Nanobody variants against a glutaredoxin domain-containing protein

An exposed strand bordered by loops and helices poses a mixed chemical problem. Its backbone and nearby polar groups give up water when a binder covers them, while neighboring nonpolar side chains call for a matching shape. Here a nanobody (VHH) faces such a site on a glutaredoxin domain-containing protein from Rhabditidae. All structures are computed, and every verdict on binding is a prediction drawn from the modeled interface, not a measurement.

Target sequence: MGGSASTPPKPALSEHSKQIVEEVKQHAVVIYTKDGCGYCVKAKNELYEDGITYTEKNLNTVAKVIPNPQEYINGLMDLTRQRTVPQIFICGKFVGGYTELNALRPNLAKILETCSLDKGETLRREFASKI

Starting nanobody sequence: EVQLVESGGGLVQPGGSLRLSCAASGFLFSFAAMSWVRQAPGKGLEWVAVISFGDGKTDYVDSVKGRFTISRDNAKKSLYLQMNSLRAEDTAVYYCARVINENEARNPGPNGVRGQGTLVTVSS

The two are predicted to dock like this:
């Protein structure tokens, strides 16, 4: 095999990563958490204060109900390239952990309006960032 | 400030219908999942129905499936519960509630944001 200089193609997403991509698209805000995670509590409190419904996926709970919990967790960590919690998705896009959520806070209402479009209604309402 | 104001309750005969409304303000209604919970006399809170905002999915407690319909109008920031084929056991104070964590939507205790309620009495 002399010409082994060809670059292999990037691996396809794992089945768990593909599942996670579809799961996080179903809700405007998805937060992955663990038990005992202080920054997870801070993130959830911030969303509560702003009146934003979130979907929490607690990895300790997930581990009890799926057959391959480590493969699921690996799929998440491979997708996001982050090993710590919280892992936060907004409009199906990974934004990071608590620090990144906090930085987005002044604009979060505007961002959320773009992901749950009634196209005509959302465009006419402009900023509804005041809460 | 967050406000939820329920209306539409009253006295109705068994088999009758009522439509409850909830006017919401002070939060991003379009990005909040919403629910109805009820409290029968001398009983604890019972979850009745939930409506998601993202995918619009609904779910109901088994005892009301096929009789109650939850709906929302995001332009009017309003939540509704159409109640048909009412029974005596549906007698309760009905509360509109904002869902905080969608995984807890069916646990009325963790949904701490709700209005003052509207009384539905089903009696001959």
């Amino acid at each position: 095999m002399g010409g082994s200089a060809s670059t292999p193609p990037k691996p396809a997403l794992s089945e768990h990563s593909k599942q996670i991509v579809e799961e996080v698209k179903q809700h405007a805000v998805v937060i992955y958490t663990k038990d005992g995670c202080g920054y997870c509590v801070k993130a959830k409190n911030e969303l509560y204060e702003d009146g934003i419904t979130y979907t929490e996926k607690n990895l300790n709970t997930v581990a009890k109900v799926i057959p391959n919990p480590q493969e699921y967790i690996n799929g998440l960590m491979d997708l996001t390239r982050q090993r710590t919690v919280p892992q936060i998705f907004i409009c199906g896009k990974f934004v990071g952990g608590y620090t990144e959520l906090n930085a987005l806070r002044p604009n979060l209402a505007k961002i959320l309006e773009t992901c749950s479009l009634d196209k005509g209604e959302t465009l006419r309402r402009e900023f509804a960032s005041k809460i | 400030e967050v406000q939820l104001v329920e209306s539409g309750g009253g006295l109705v005969q068994p088999g009758g219908s009522l439509r409850l409304s909830c006017a919401a303000s002070g939060f991003l209604f379009s990005f909040a999942a919403m629910s109805w919970v009820r409290q029968a006399p001398g009983k604890g809170l019972e979850w009745v129905a939930v409506i998601s905002f993202g995918d619009g999915k609904t779910d109901y407690v088994d005892s009301v499936k096929g009789r109650f319909t939850i709906s929302r109008d995001n332009a009017k920031k309003s939540l509704y519960l159409q109640m048909n084929s009412l029974r005596a056991e549906d007698t309760a104070v009905y509360y509109c509630a904002r869902v905080i964590n969608e995984n807890e939507a069916r646990n009325p205790g963790p949904n701490g944001v709700r209005g003052q309620g509207t009384l539905v009495t089903v009696s001959s």

Residues are numbered sequentially along each chain, not by an antibody convention. Every change is in the nanobody, whose binding loops are CDR1, CDR2 and CDR3, and target residues are always identified as such.

What does A32V+V99T do to the starting design? A32 in CDR1 grazes the target's G51 and T53, and the backbone of V99 in CDR3 hydrogen bonds to that same threonine. The pair is predicted to be harmful. The variant cannot be placed reliably on the target, so contacts offer no explanation, and neither change can be blamed alone.

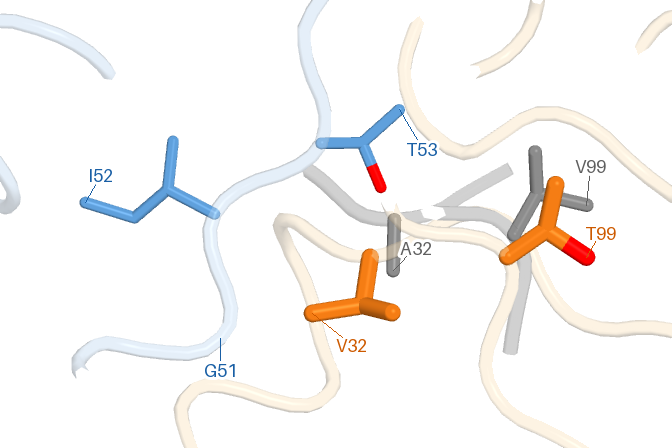
A32V+V99T near target G51, I52 and T53, with old side chains in gray, new ones in orange and target residues in blue. Only one of the repeated predictions is pictured each time, with dashes for its possible hydrogen bonds; the text goes by what most predictions agree on, which may be fewer bonds.

How does R98K fare? R98 in CDR3 lightly touches the target's Y48 and G51. The variant is a far poorer predicted binder than the start, and its position on the target is uncertain. Since lysine keeps the positive charge, arginine probably contributes something more, perhaps its reach or its flat guanidinium group.

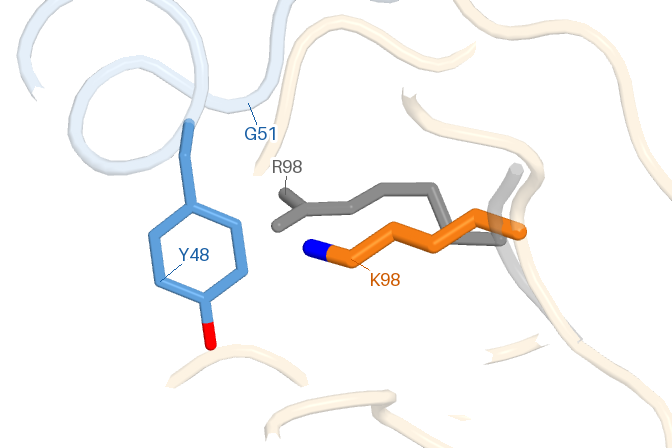
R98K, overlaid on the earlier design's pose, with target Y48 and G51.

What follows from N101Y? In CDR3, N101 rests against the target's Y54 and hydrogen bonds to the backbone and side chain of target E56. This change is expected to hurt. No dependable arrangement of the complex emerges, though tyrosine would plausibly struggle to reproduce the bonds of a short amide.

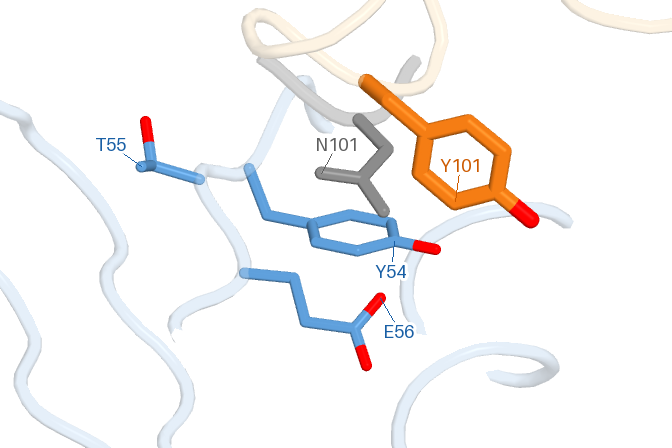
N101Y with target Y54, T55 and E56.

And what of N101G? It replaces the same asparagine, which engages the target's Y54 and E56. The change is predicted to be strongly deleterious, leaving the start as the best design so far. The model settles on no trustworthy placement, but glycine has no amide side chain and may also make the loop more flexible.

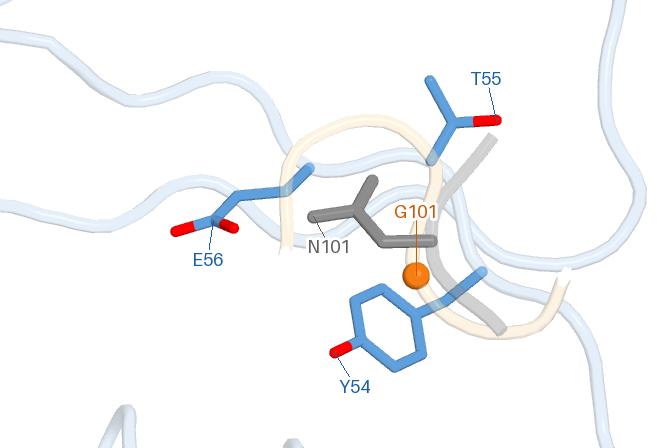
N101G, overlaid on the earlier design's pose, with target Y54, T55 and E56.

What is the effect of S30K? S30 in CDR1 has no consistent contact with the target. The change is predicted to be helpful and is carried forward. K30 forms a salt bridge with E113 on a target helix, so the likely gain comes from a long, positive side chain reaching an acidic group that serine cannot.

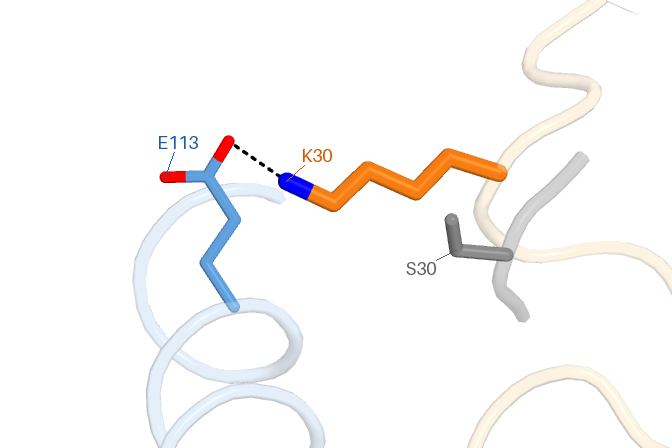
S30K with target E113.

With K30 in place, how does V99H compare? V99 hydrogen bonds through its backbone to the target's T53. Histidine is expected to hurt badly relative to the best design so far. The resulting complex is too uncertain for its contacts to be read, although a larger, polar ring may simply fit poorly here.

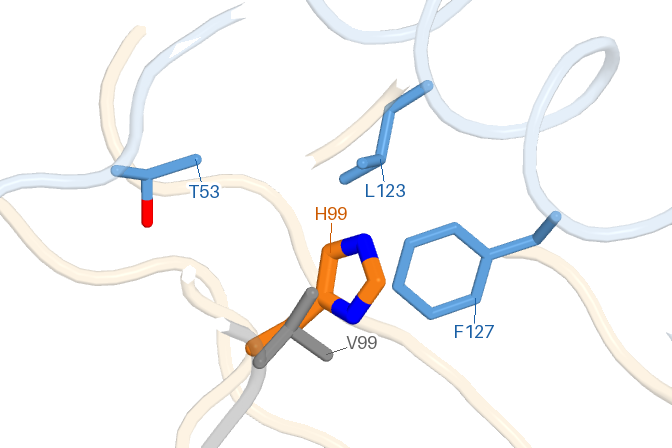
V99H with target T53, L123 and F127.

What happens with R98G? In the best design so far, R98 lies against the target's G51. The change is predicted to be very harmful. Glycine makes no lasting contact, and the nanobody shifts. I100 now meets target G51, but F31 leaves target A109, A33 stops packing against target T53, and E102 loses its hydrogen bond to target H27. Arginine's bulk may therefore help to seat both CDR1 and CDR3.

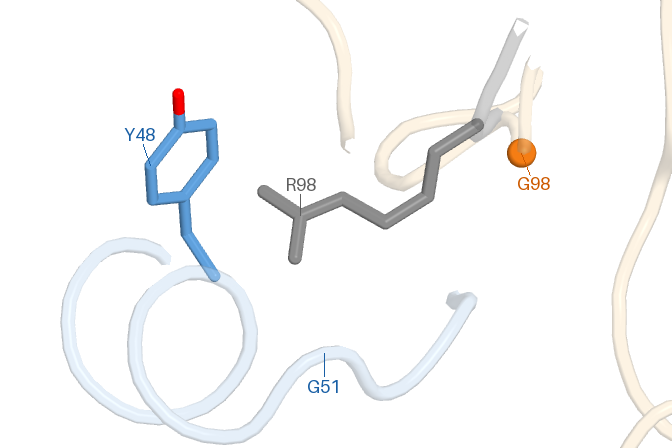
R98G with target Y48 and G51.

Where does L28K leave the design? L28 in CDR1 sits against the target's D50 and I52. The change is predicted to be neutral and is not kept. K28 only brushes the target's D50, G51 and A109, which suggests that close nonpolar packing at this position contributes little.

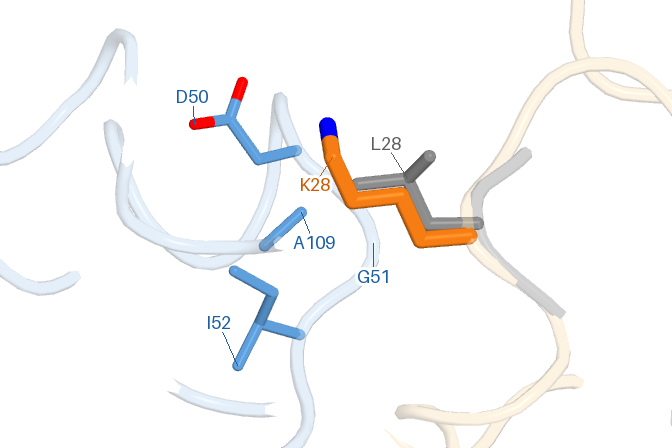
L28K with target D50, G51, I52 and A109.

How does the trial of R98F turn out? The arginine being replaced again rests against the target's G51. This variant is a poorer predicted binder than the best design so far. F98 contacts the target's G51 and I52, but the nanobody moves and F31 loses its backbone hydrogen bond with target T53. The penalty is milder than with lysine or glycine, perhaps because a flat ring partly imitates arginine's flat end.

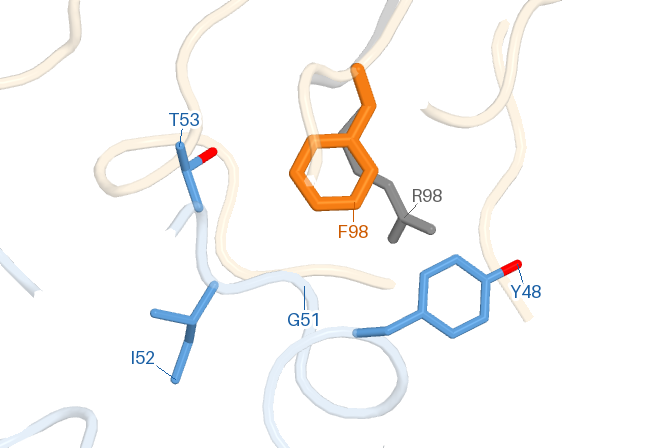
R98F with target Y48, G51, I52 and T53.

What does N101F bring? N101 touches the target's Y54 and hydrogen bonds to its E56. The change is expected to hurt greatly. F101 lies against both target residues without making the hydrogen bond, and a new backbone bond between L28 and target D50 does not compensate. Taken with tyrosine and glycine, this suggests that the position needs a compact hydrogen-bonding side chain.

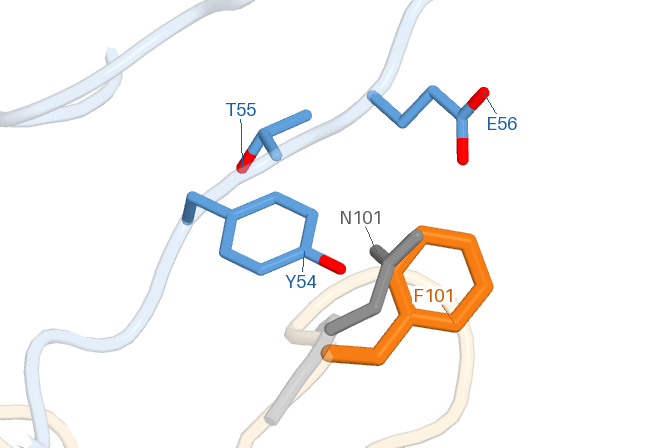
N101F with target Y54, T55 and E56.

What comes of F31S? F31 in CDR1 pairs its backbone with that of the target's T53 and nestles against target helix residues A109, L112 and E113. Serine is predicted to be deleterious. It makes only glancing contact with the target's A28, T53 and L112, probably because it is too small and polar to cover the surface that the ring buries.

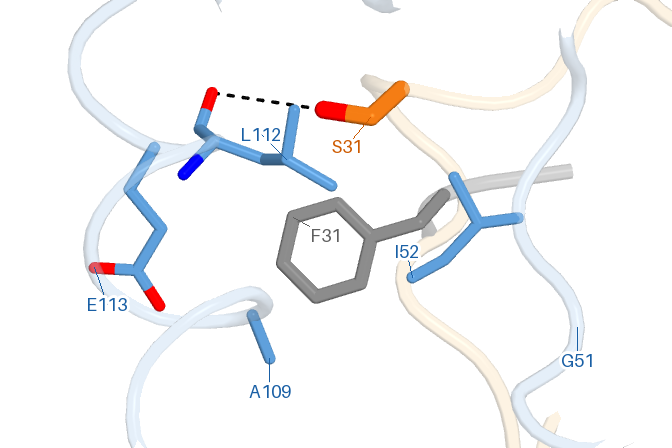
F31S with target G51, I52, A109, L112 and E113.

How does the design respond to G54D? G54 in CDR2 only skims the target's K119. The change is predicted to be beneficial, and it joins S30K in the best design so far. D54 rests against the target's A28 and hydrogen bonds to its backbone. This hold on a target loop appears to outweigh the loss of E102's hydrogen bonds to target H27 and T55.

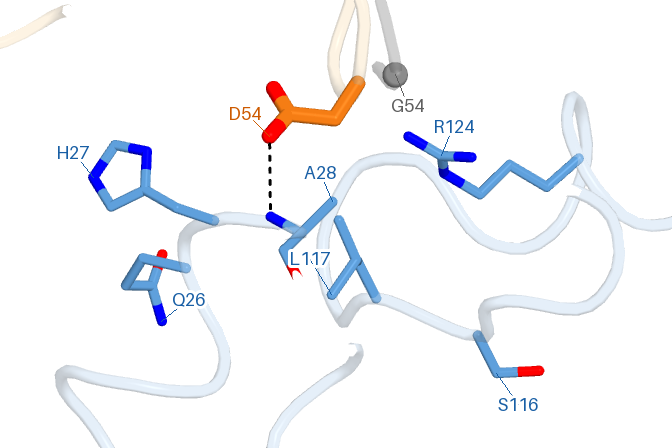
G54D with target Q26, H27, A28, S116, L117 and R124.

What is the result of L28W+F31Y? L28 now lightly touches the target's D50, G51, I52 and A109, while F31 retains its backbone bond to target T53 and its contacts with target A109, L112 and E113. The variant is a much poorer predicted binder. W28 lies against target I52 and A109, and Y31 keeps the backbone bond but packs only against target L112. K30 loses its salt bridge, and E104 approaches the like-charged target E56, although E102 regains its bonds to target H27 and T55. The added bulk may disturb CDR1, but the trial cannot separate the two changes.

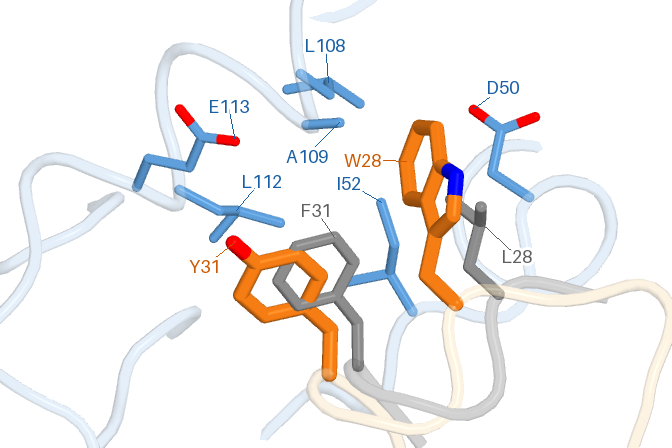
L28W+F31Y with target D50, I52, L108, A109, L112 and E113.

What does S52R do? The nanobody's S52, in CDR2, makes no regular contact with the target. Arginine is expected to help and is retained. R52 hydrogen bonds to the backbone of the target's Q26, and it both bonds to and lies along target H27. Its length and hydrogen-bond donors seem well suited to a loop beyond serine's reach.

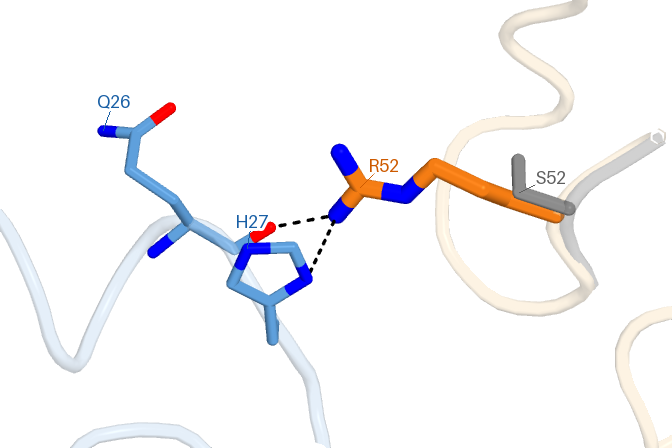
S52R with target Q26 and H27.

How does A33S+D55I fare? A33 in CDR1 touches the target's T53 and bonds to it through the backbone, while D55 in CDR2 grazes target Q26. The variant is a better predicted binder, and both changes are carried forward. S33 preserves alanine's contacts, I55 has no stable target partner, and E102 gains packing against target T53. These small differences do not clearly explain the gain, and neither change can take the credit alone.

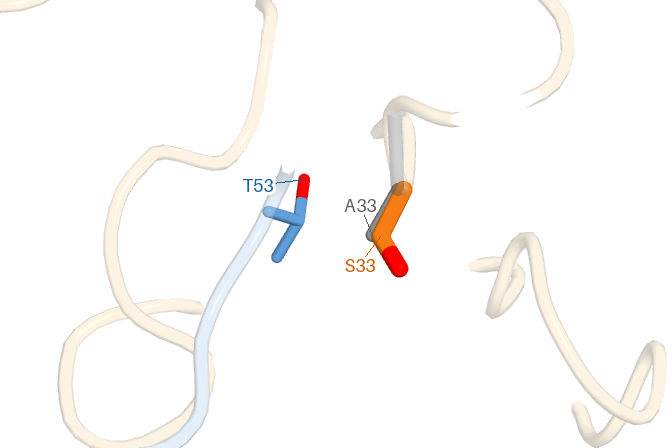
A33S with target T53.

What happens with D54L? D54 sits against the target's A28 and hydrogen bonds to its backbone. Leucine is predicted to be highly harmful compared with the best design so far. L54 still touches that alanine but lacks the bond, and R52 no longer packs against target H27. As with the earlier move from glycine to aspartate, a polar partner for the target backbone seems to be what counts.

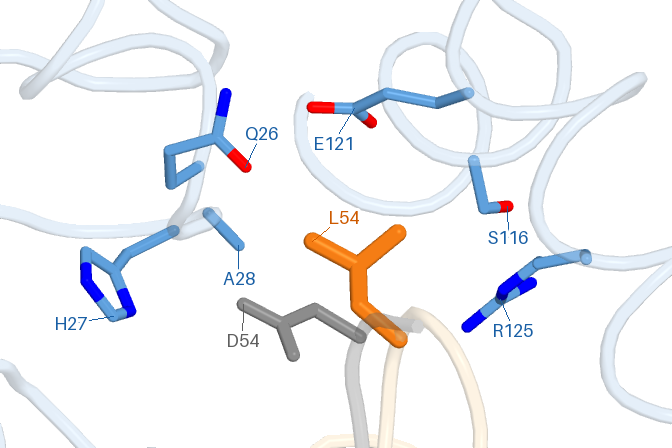
D54L with target Q26, H27, A28, S116, E121 and R125.

What follows from V99P? V99 now both rests against the target's T53 and bonds to it through the backbone. Proline is predicted to be harmless but no improvement, so valine stays. P99 just brushes target Y48. I100 loses its packing and backbone bond with target Y54, and N101 its bond to the backbone of target E56, while N103 gains contact with that glutamate. The contacts do not explain why these losses cost so little.

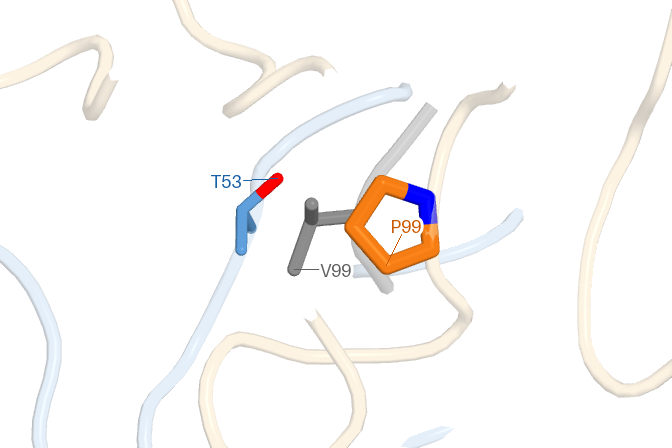
V99P with target T53.

The best design overall carries S30K+A33S+S52R+G54D+D55I and is a far better predicted binder than the start, with a confidently modeled interface.

Final nanobody sequence: EVQLVESGGGLVQPGGSLRLSCAASGFLFKFASMSWVRQAPGKGLEWVAVIRFDIGKTDYVDSVKGRFTISRDNAKKSLYLQMNSLRAEDTAVYYCARVINENEARNPGPNGVRGQGTLVTVSS

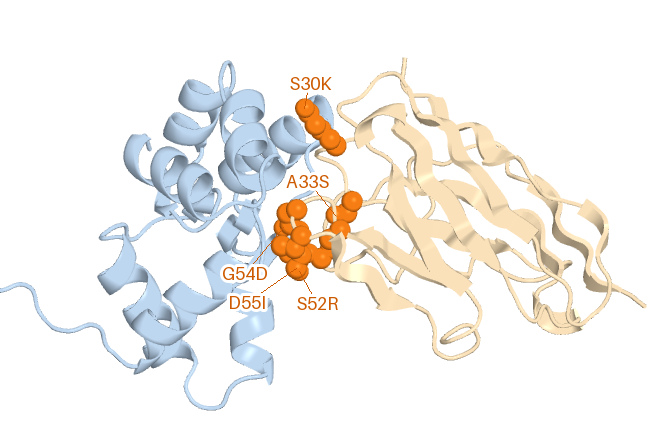
The whole final complex, with the target in pale blue, the nanobody in pale orange and side chains that differ from the start as orange spheres.

For this target, the predictions favor a binder that follows the target's T53 to E56 with hydrogen bonds, many involving backbone, from F31, S33 and the CDR3 stretch from V99 to N103. Within that stretch they favor the compact amide of N101, facing target E56. Just before it, they prefer the long, flat-ended R98, which in the final model lies against target Y48 and bonds to its backbone.

Around this core, the predictions favor a nonpolar ring at position 31 against target A109, L112 and E113, and a positive side chain at 30 to pair with that glutamate. For the target's Q26 to A28 they favor polar partners in CDR2: a long donor, arginine, at 52 and a short acceptor, aspartate, at 54. S33 and I55 are supported only as a pair, and lysine at 28 and proline at 99 are merely tolerated.

The predictions argue against replacing R98 with lysine, glycine or phenylalanine, and against glycine or an aromatic ring at 101, histidine at 99, serine at 31 and leucine at 54. They also disfavor A32V+V99T and L28W+F31Y as combinations.